Engineer: What is the target, and where does the binder sit?

Analyst: It is a GGDEF domain-containing protein from Sphaerotilaceae, possibly just one domain of it. The site is a mainly helical surface, with aromatic and aliphatic side chains flanked by charged ones.

Engineer: The target sequence is: MTVDKVLRSSPGTLGDLEQGCAEARRLILDGQLDAARTRLDELRKTHGDDHAPMQETFSALAEAQGDFGIALAHFKRFHVLAIESGASSPLASRDQLLARLVERQQQNSPDMAWCLVALGASRAPAGALPHMLRQQCRAQDVLALGQGEAMLMLLHDVDLPTGRKVCERFRAVWLQQQPTAGPLSMGLTAWRGPGDTGSGLLGRAEQALSRSQREGAPLRTG

The starting design, an 89-residue minibinder, is: MLTREEREAEFLIESMKRFARLIFKDAERRGATPDEVAERIRRELEEMARANGFWFEFEFEDDGDSLILYAEIISDDGTRHRFKITRRR

In silico complex, binder last:
Amino acid sequence: MTVDKVLRSSPGTLGDLEQGCAEARRLILDGQLDAARTRLDELRKTHGDDHAPMQETFSALAEAQGDFGIALAHFKRFHVLAIESGASSPLASRDQLLARLVERQQQNSPDMAWCLVALGASRAPAGALPHMLRQQCRAQDVLALGQGEAMLMLLHDVDLPTGRKVCERFRAVWLQQQPTAGPLSMGLTAWRGPGDTGSGLLGRAEQALSRSQREGAPLRTG
Amino acid sequence: MLTREEREAEFLIESMKRFARLIFKDAERRGATPDEVAERIRRELEEMARANGFWFEFEFEDDGDSLILYAEIISDDGTRHRFKITRRR
Repeated sequence: MTVDKVLRSSPGTLGDLEQGCAEARRLILDGQLDAARTRLDELRKTHGDDHAPMQETFSALAEAQGDFGIALAHFKRFHVLAIESGASSPLASRDQLLARLVERQQQNSPDMAWCLVALGASRAPAGALPHMLRQQCRAQDVLALGQGEAMLMLLHDVDLPTGRKVCERFRAVWLQQQPTAGPLSMGLTAWRGPGDTGSGLLGRAEQALSRSQREGAPLRTG
Repeated sequence: MLTREEREAEFLIESMKRFARLIFKDAERRGATPDEVAERIRRELEEMARANGFWFEFEFEDDGDSLILYAEIISDDGTRHRFKITRRR
């Protein structure tokens, strides 16, 4: 029962929904509409109807099927839910972030600065951390799911000193929005030039977050 | 970094563009008149803007070949955020 209780009460429930919706959207783009429907139906049975990413994805599916009236109804529901949750940007999966890092690695100029932040918070309301981060995310930044309840943010055109200032702002905003929650923990790393890899950057950020959590410090760099 | 209002406006505009595109597709399927399309745009998008604390103004055009929406949302301080949606038939 202990394992079942942990699995049933997993802190990653919102993350699983986001990841599943991203997968369904990929299936829709690939034209695999029956598979996408099956995936969405599974997510609905697990999580219920009232989640913005699910409604957005059902809207996309209905549109691909030519059911525009149905697509409009789902989109209207999506917008209401997104406003209620404060969501402003789509949330990428960890795999989608890694793919973006690999693309960046292949196209990156030696002079280009970018940072990756991994973030975690304990004893916070479900969805609070993604909500805060979506509000702070620039159009060129990428917000993604990390492992477990962690979040990842890729900061385009940001060097390490600037990245530290961004992290300080995240901490200040978190304290303001969630004064009774556990502290925000962050792992920050910068792209190290031509010898670096996307997997290396991701690993360093996640390891730095782990150190932040273990040592009780708001920020560690990798 | 975008301010909170700038991020909210950007999200709202992207939502409105996507919603308008669906309105146009539905209108084509149903054979809706230009007046019916314009009234739905006014009702639905004005509601979306108001819910987000913005005012909404628009012009809608159907020139026989395309459906065109010229729109803007206006913040409390008078800042205007303009956008345009075109759908060819």

Analyst: All structures and outcomes here are computed, with each design judged at its predicted interface, and nothing is measured. Every swap is in the binder and is compared with the template, the best design so far.

Engineer: What happens with L22→R in helix 1 and M48→A in helix 2?

Analyst: The design comes out behind in the prediction. L22 packs against target E63, A71, L72 and F75, whereas arginine only forms a salt bridge with E63. The pose changes, and position 48 moves from target H79 to F68. Losing the hydrophobic packing may matter, but the swaps can't be separated.

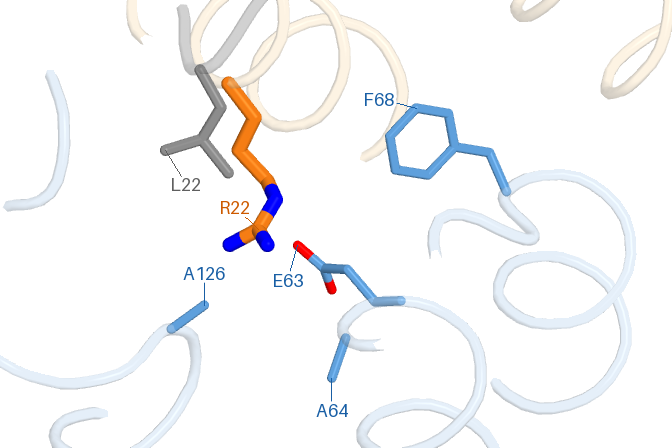
L22→R near target E63 and F68, with the old side chain gray, the new one orange and target residues blue. Throughout, dashed lines are the polar contacts of just the one model drawn; some don't hold up in repeat predictions, and the text doesn't count them.

Engineer: And K25→I, in helix 1?

Analyst: That is a predicted loss. Both side chains touch target F68, but only lysine pairs with the negative E63, so that salt bridge probably helps.

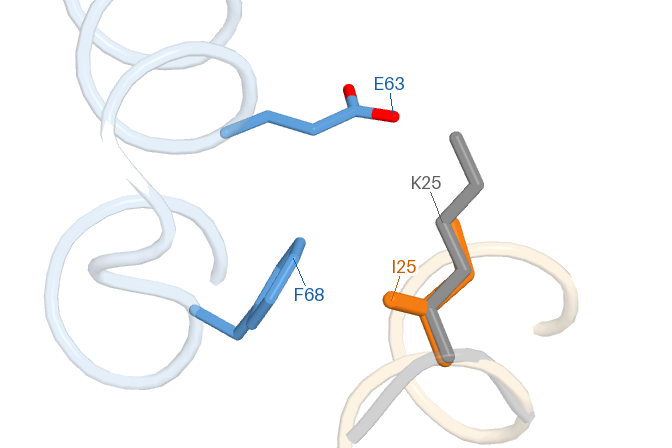
K25→I beside target E63 and F68.

Engineer: What about R7→E, L22→Q and K25→Y, all in helix 1?

Analyst: The predicted effect is strongly negative, and no reliable pose emerges. R7 has no steady contact to lose. The other swaps make a hydrophobic contact polar and remove the charge facing target E63, which may be too much together.

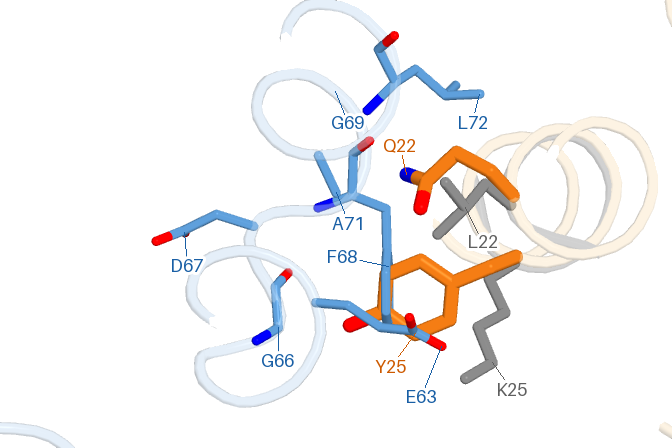
L22→Q and K25→Y on the earlier pose, near target E63, F68 and L72.

Engineer: How do F11→T, F19→Y and L22→I fare on that helix?

Analyst: They come out behind, again with an uncertain pose. In the template, F11 rests on target F78 and A82, and F19 on L72, F75 and K76. A lost ring, an added hydroxyl or altered branching could each disturb the packing.

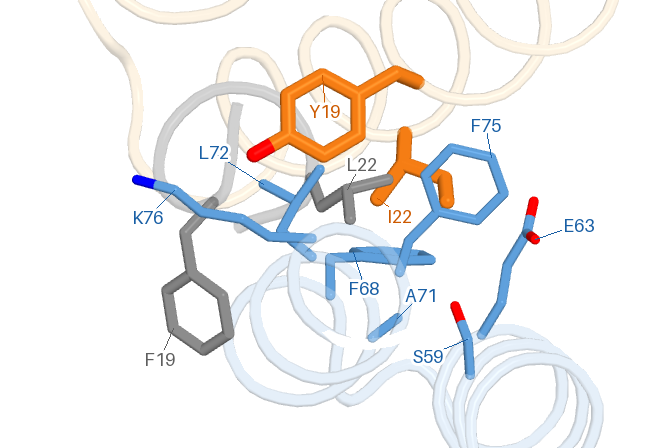
L22→I and F19→Y near target E63, L72, F75 and K76.

Engineer: What does N52→H do in helix 2?

Analyst: It gives a predicted gain and becomes the template. Histidine keeps asparagine's hydrogen bond to target H79 and its contact with I83, and also packs against H79. That extra packing may explain the gain, although binder F11 leaves target F78 as the pose shifts.

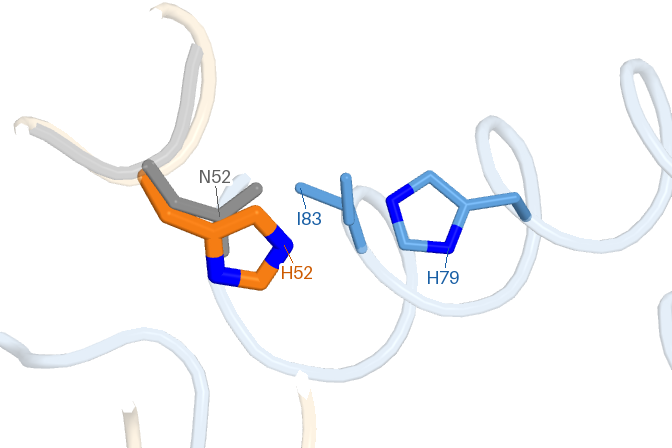
N52→H beside target H79 and I83.

Engineer: And the loop swaps G53→L and D76→V, with W55→K in strand 1?

Analyst: This design comes out ahead, so all three carry forward. None of the old residues has a steady contact. Now L53 reaches target L91 and P130, and V76 reaches G127 and H131, while K55 makes no steady contact. The added nonpolar surface plausibly helps, though no swap is isolated.

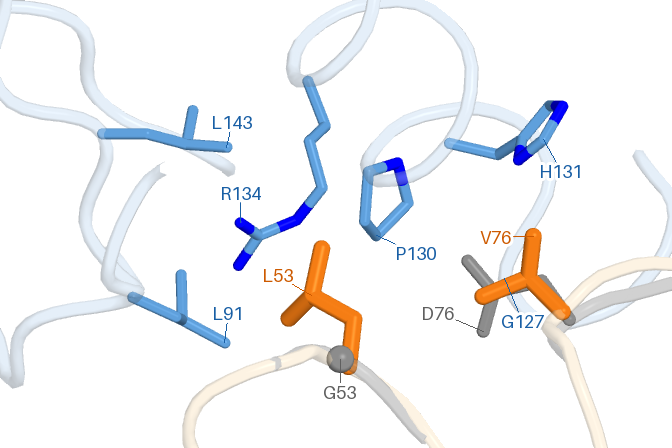
G53→L and D76→V near target L91, G127, P130 and H131.

Engineer: What about S15→R in helix 1 with M48→A?

Analyst: The predicted effect is negative. Serine touches only target F75, while arginine adds F78 and H79, hydrogen bonding to the latter. A48 still touches H79 and gains a backbone hydrogen bond to it. However, binder E8 loses its salt bridge with target R134, and binder F11 leaves H79 and A82. The contacts don't single out a cause.

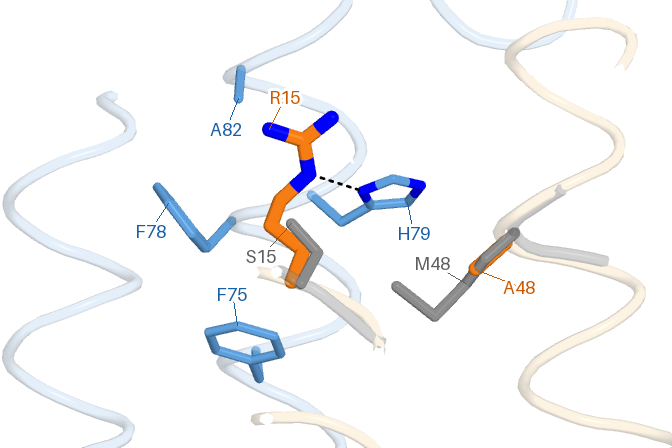
S15→R and M48→A near target F75, F78 and H79.

Engineer: How does R18→F do, in helix 1?

Analyst: It falls behind in the prediction. Phenylalanine keeps the contact with target F75 but gives up arginine's packing and salt bridge with E56. This position seems to benefit from a positive tip.

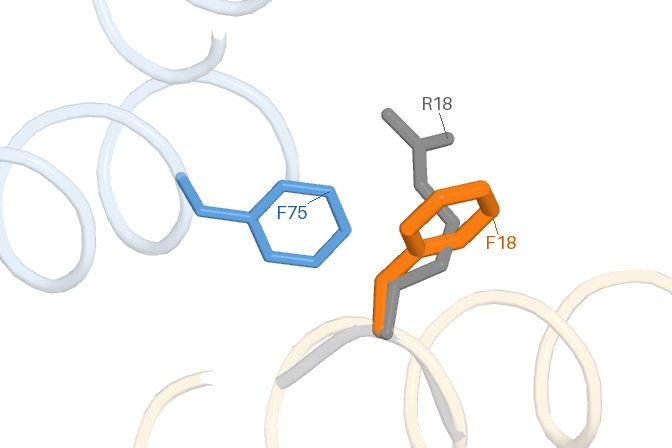
R18→F beside target F75.

Engineer: And S15→R with R29→A in helix 1 and A51→L in helix 2?

Analyst: The result is a predicted loss. R15 adds target F78 and a hydrogen bond to S88, and L51 packs on I83, which alanine only grazes. But shortening R29 removes its hydrogen bond to the target's G66 backbone and its packing on F68, a possible cost. Binder F11 also leaves H79 and A82.

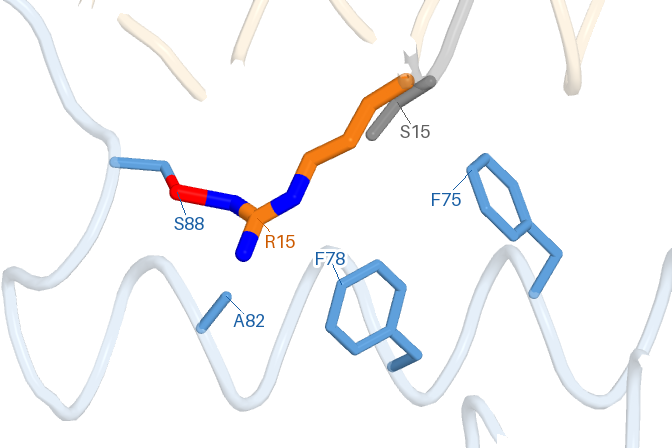
S15→R near target F75, F78 and S88.

Engineer: What comes of R4→D in helix 1 with M48→E?

Analyst: A large predicted loss. Position 4 loses its hydrogen bond to target S89, and the E8 salt bridge with target R134 disappears. E48 keeps methionine's contact with H79 and adds a hydrogen bond. The extra negative charge may be unfavorable, but the contacts don't explain the size of the drop.

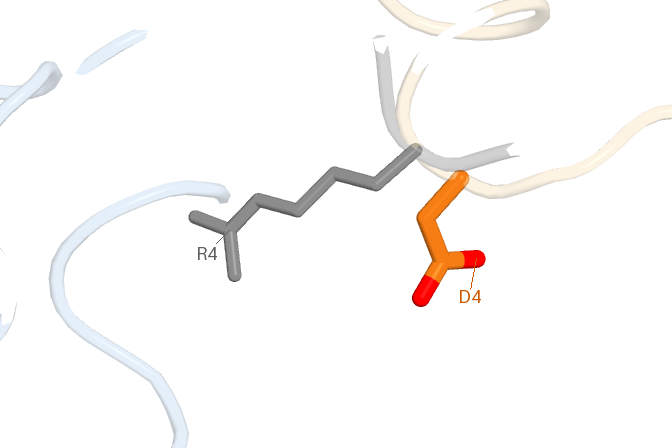
R4→D, with no target residue close enough to draw.

Engineer: And S15→R with H52→Q?

Analyst: This pair comes out ahead and becomes the template. R15 spreads from target F75 across F78, H79 and A82, and hydrogen bonds to H79. Q52 keeps I83 but lets go of H79, while binder M48 gains a backbone hydrogen bond to it. Since the earlier R15 designs fall behind, its value may depend on its neighbors.

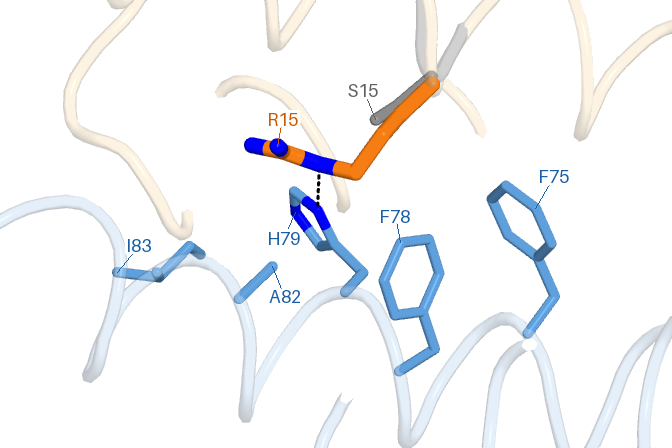
S15→R against target F75, F78, H79 and A82.

Engineer: What does L22→M do?

Analyst: Its predicted effect is negative. Methionine touches the same target residues, E63, A71, L72 and F75, so the contacts offer no explanation. Perhaps leucine's shape fits better than a flexible, unbranched chain.

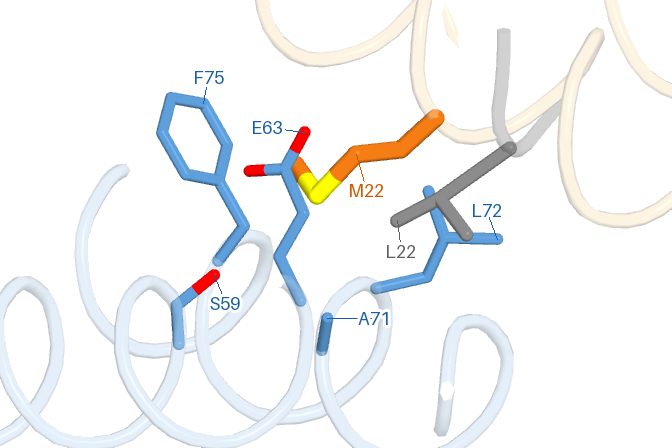
L22→M among target E63, A71, L72 and F75.

Engineer: How about L2→M in the opening loop, with R18→E and F19→N?

Analyst: That design comes out far behind in the prediction. Position 2 has no steady contact either way. E18 loses the salt bridge with target E56 and brings negative charge near E63. N19 loses K76 and sets a polar amide against L72 and F75. Repulsion and poorer packing probably combine.

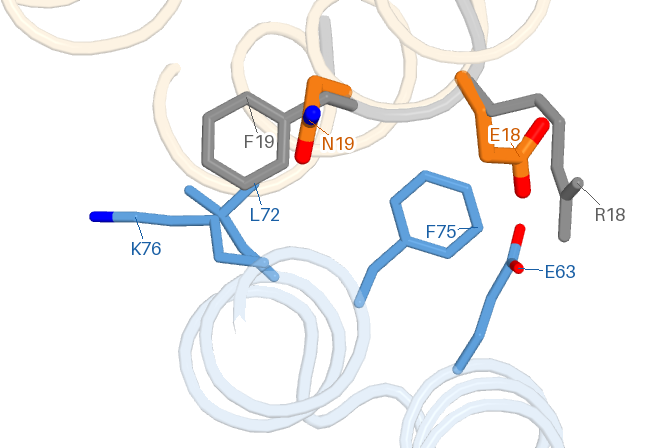
F19→N and R18→E near target E63, L72 and F75.

Engineer: And K25→I with Q52→L?

Analyst: The predicted loss is large, with no trustworthy pose. The template has K25 paired with target E63 and Q52 against I83. K25→I is unfavorable alone in an earlier template, so leucine's share is unclear.

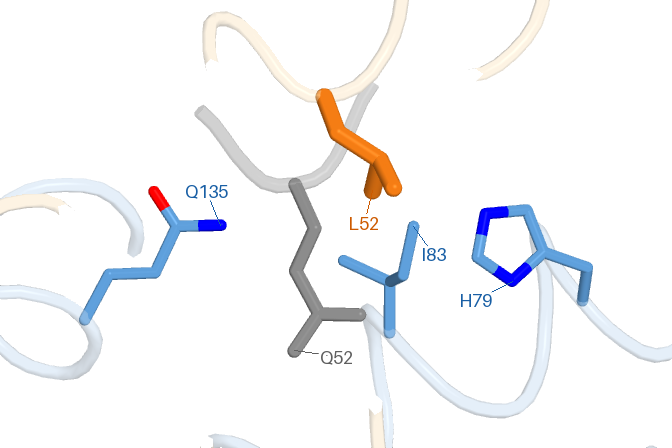
Q52→L on the earlier pose, near target H79, I83 and Q135.

Engineer: What about S75→A, in strand 2?

Analyst: The prediction is essentially unchanged, and the template stays. Neither side chain steadily touches the target, which fits that outcome, though the shifted pose brings binder R18 near the like-charged target R25.

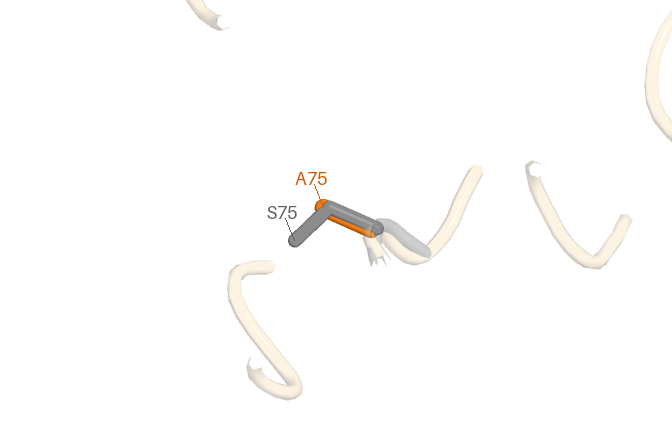
S75→A, with no target residue close enough to draw.

Engineer: And D26→L in helix 1, with E46→T and A51→L in helix 2?

Analyst: They bring a predicted gain and are kept. Position 26 still meets target F68 and L72, now with a hydrophobic side chain that should suit them better than a carboxylate. Position 46 has no steady contact before or after, and L51 only brushes H79, V80 and I83, much as alanine brushes H79 and I83. L26 is the likeliest contributor, but it isn't isolated.

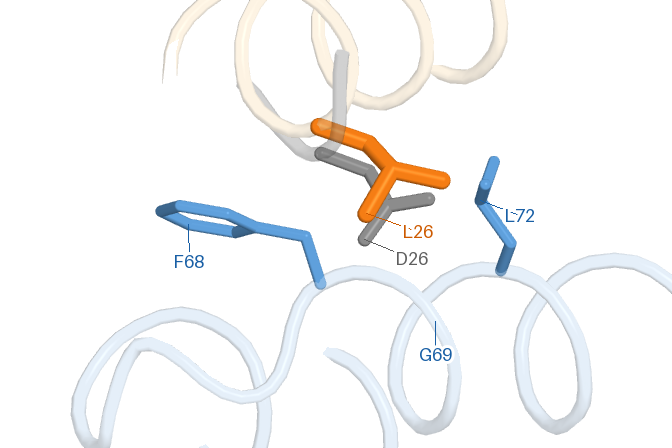
D26→L beside target F68, G69 and L72.

Engineer: Which design is best overall?

Analyst: That last one, which comes out far ahead of the start, with a confidently predicted interface. It carries S15→R, D26→L, E46→T, A51→L, N52→Q, G53→L, W55→K and D76→V.

Its sequence is: MLTREEREAEFLIERMKRFARLIFKLAERRGATPDEVAERIRRELTEMARLQLFKFEFEFEDDGDSLILYAEIISVDGTRHRFKITRRR

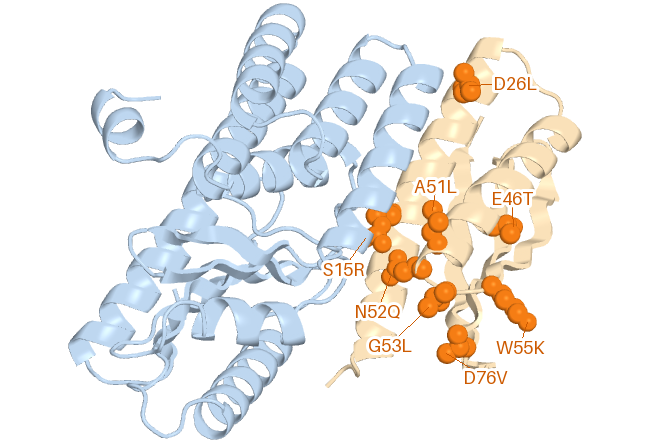
The final complex, with the target pale blue, the binder pale orange and side chains that differ from the start as orange spheres.

Engineer: So what does this target want from a binder?

Analyst: The predictions favor a helix that lays hydrophobic side chains, here F19, L22 and L26, over target F68, L72 and F75. At 22, leucine is preferred even to methionine. Positive side chains belong alongside, with R18 facing target E56, K25 facing E63, and R29 reaching the G66 backbone.

Around target H79 and I83, the favored combination is R15, M48 and Q52, which mixes packing with hydrogen bonds, while binder E44 pairs with target K76. Nonpolar residues at 53 and 76 accompany a gain, but their contacts don't persist in the final model.

The predictions argue against removing the positive charge at 18 or 25, and probably against polar side chains at 19 or 22. Designs that replace M48 or add acids at 4, 7 or 18 also fall behind, though always with other swaps present.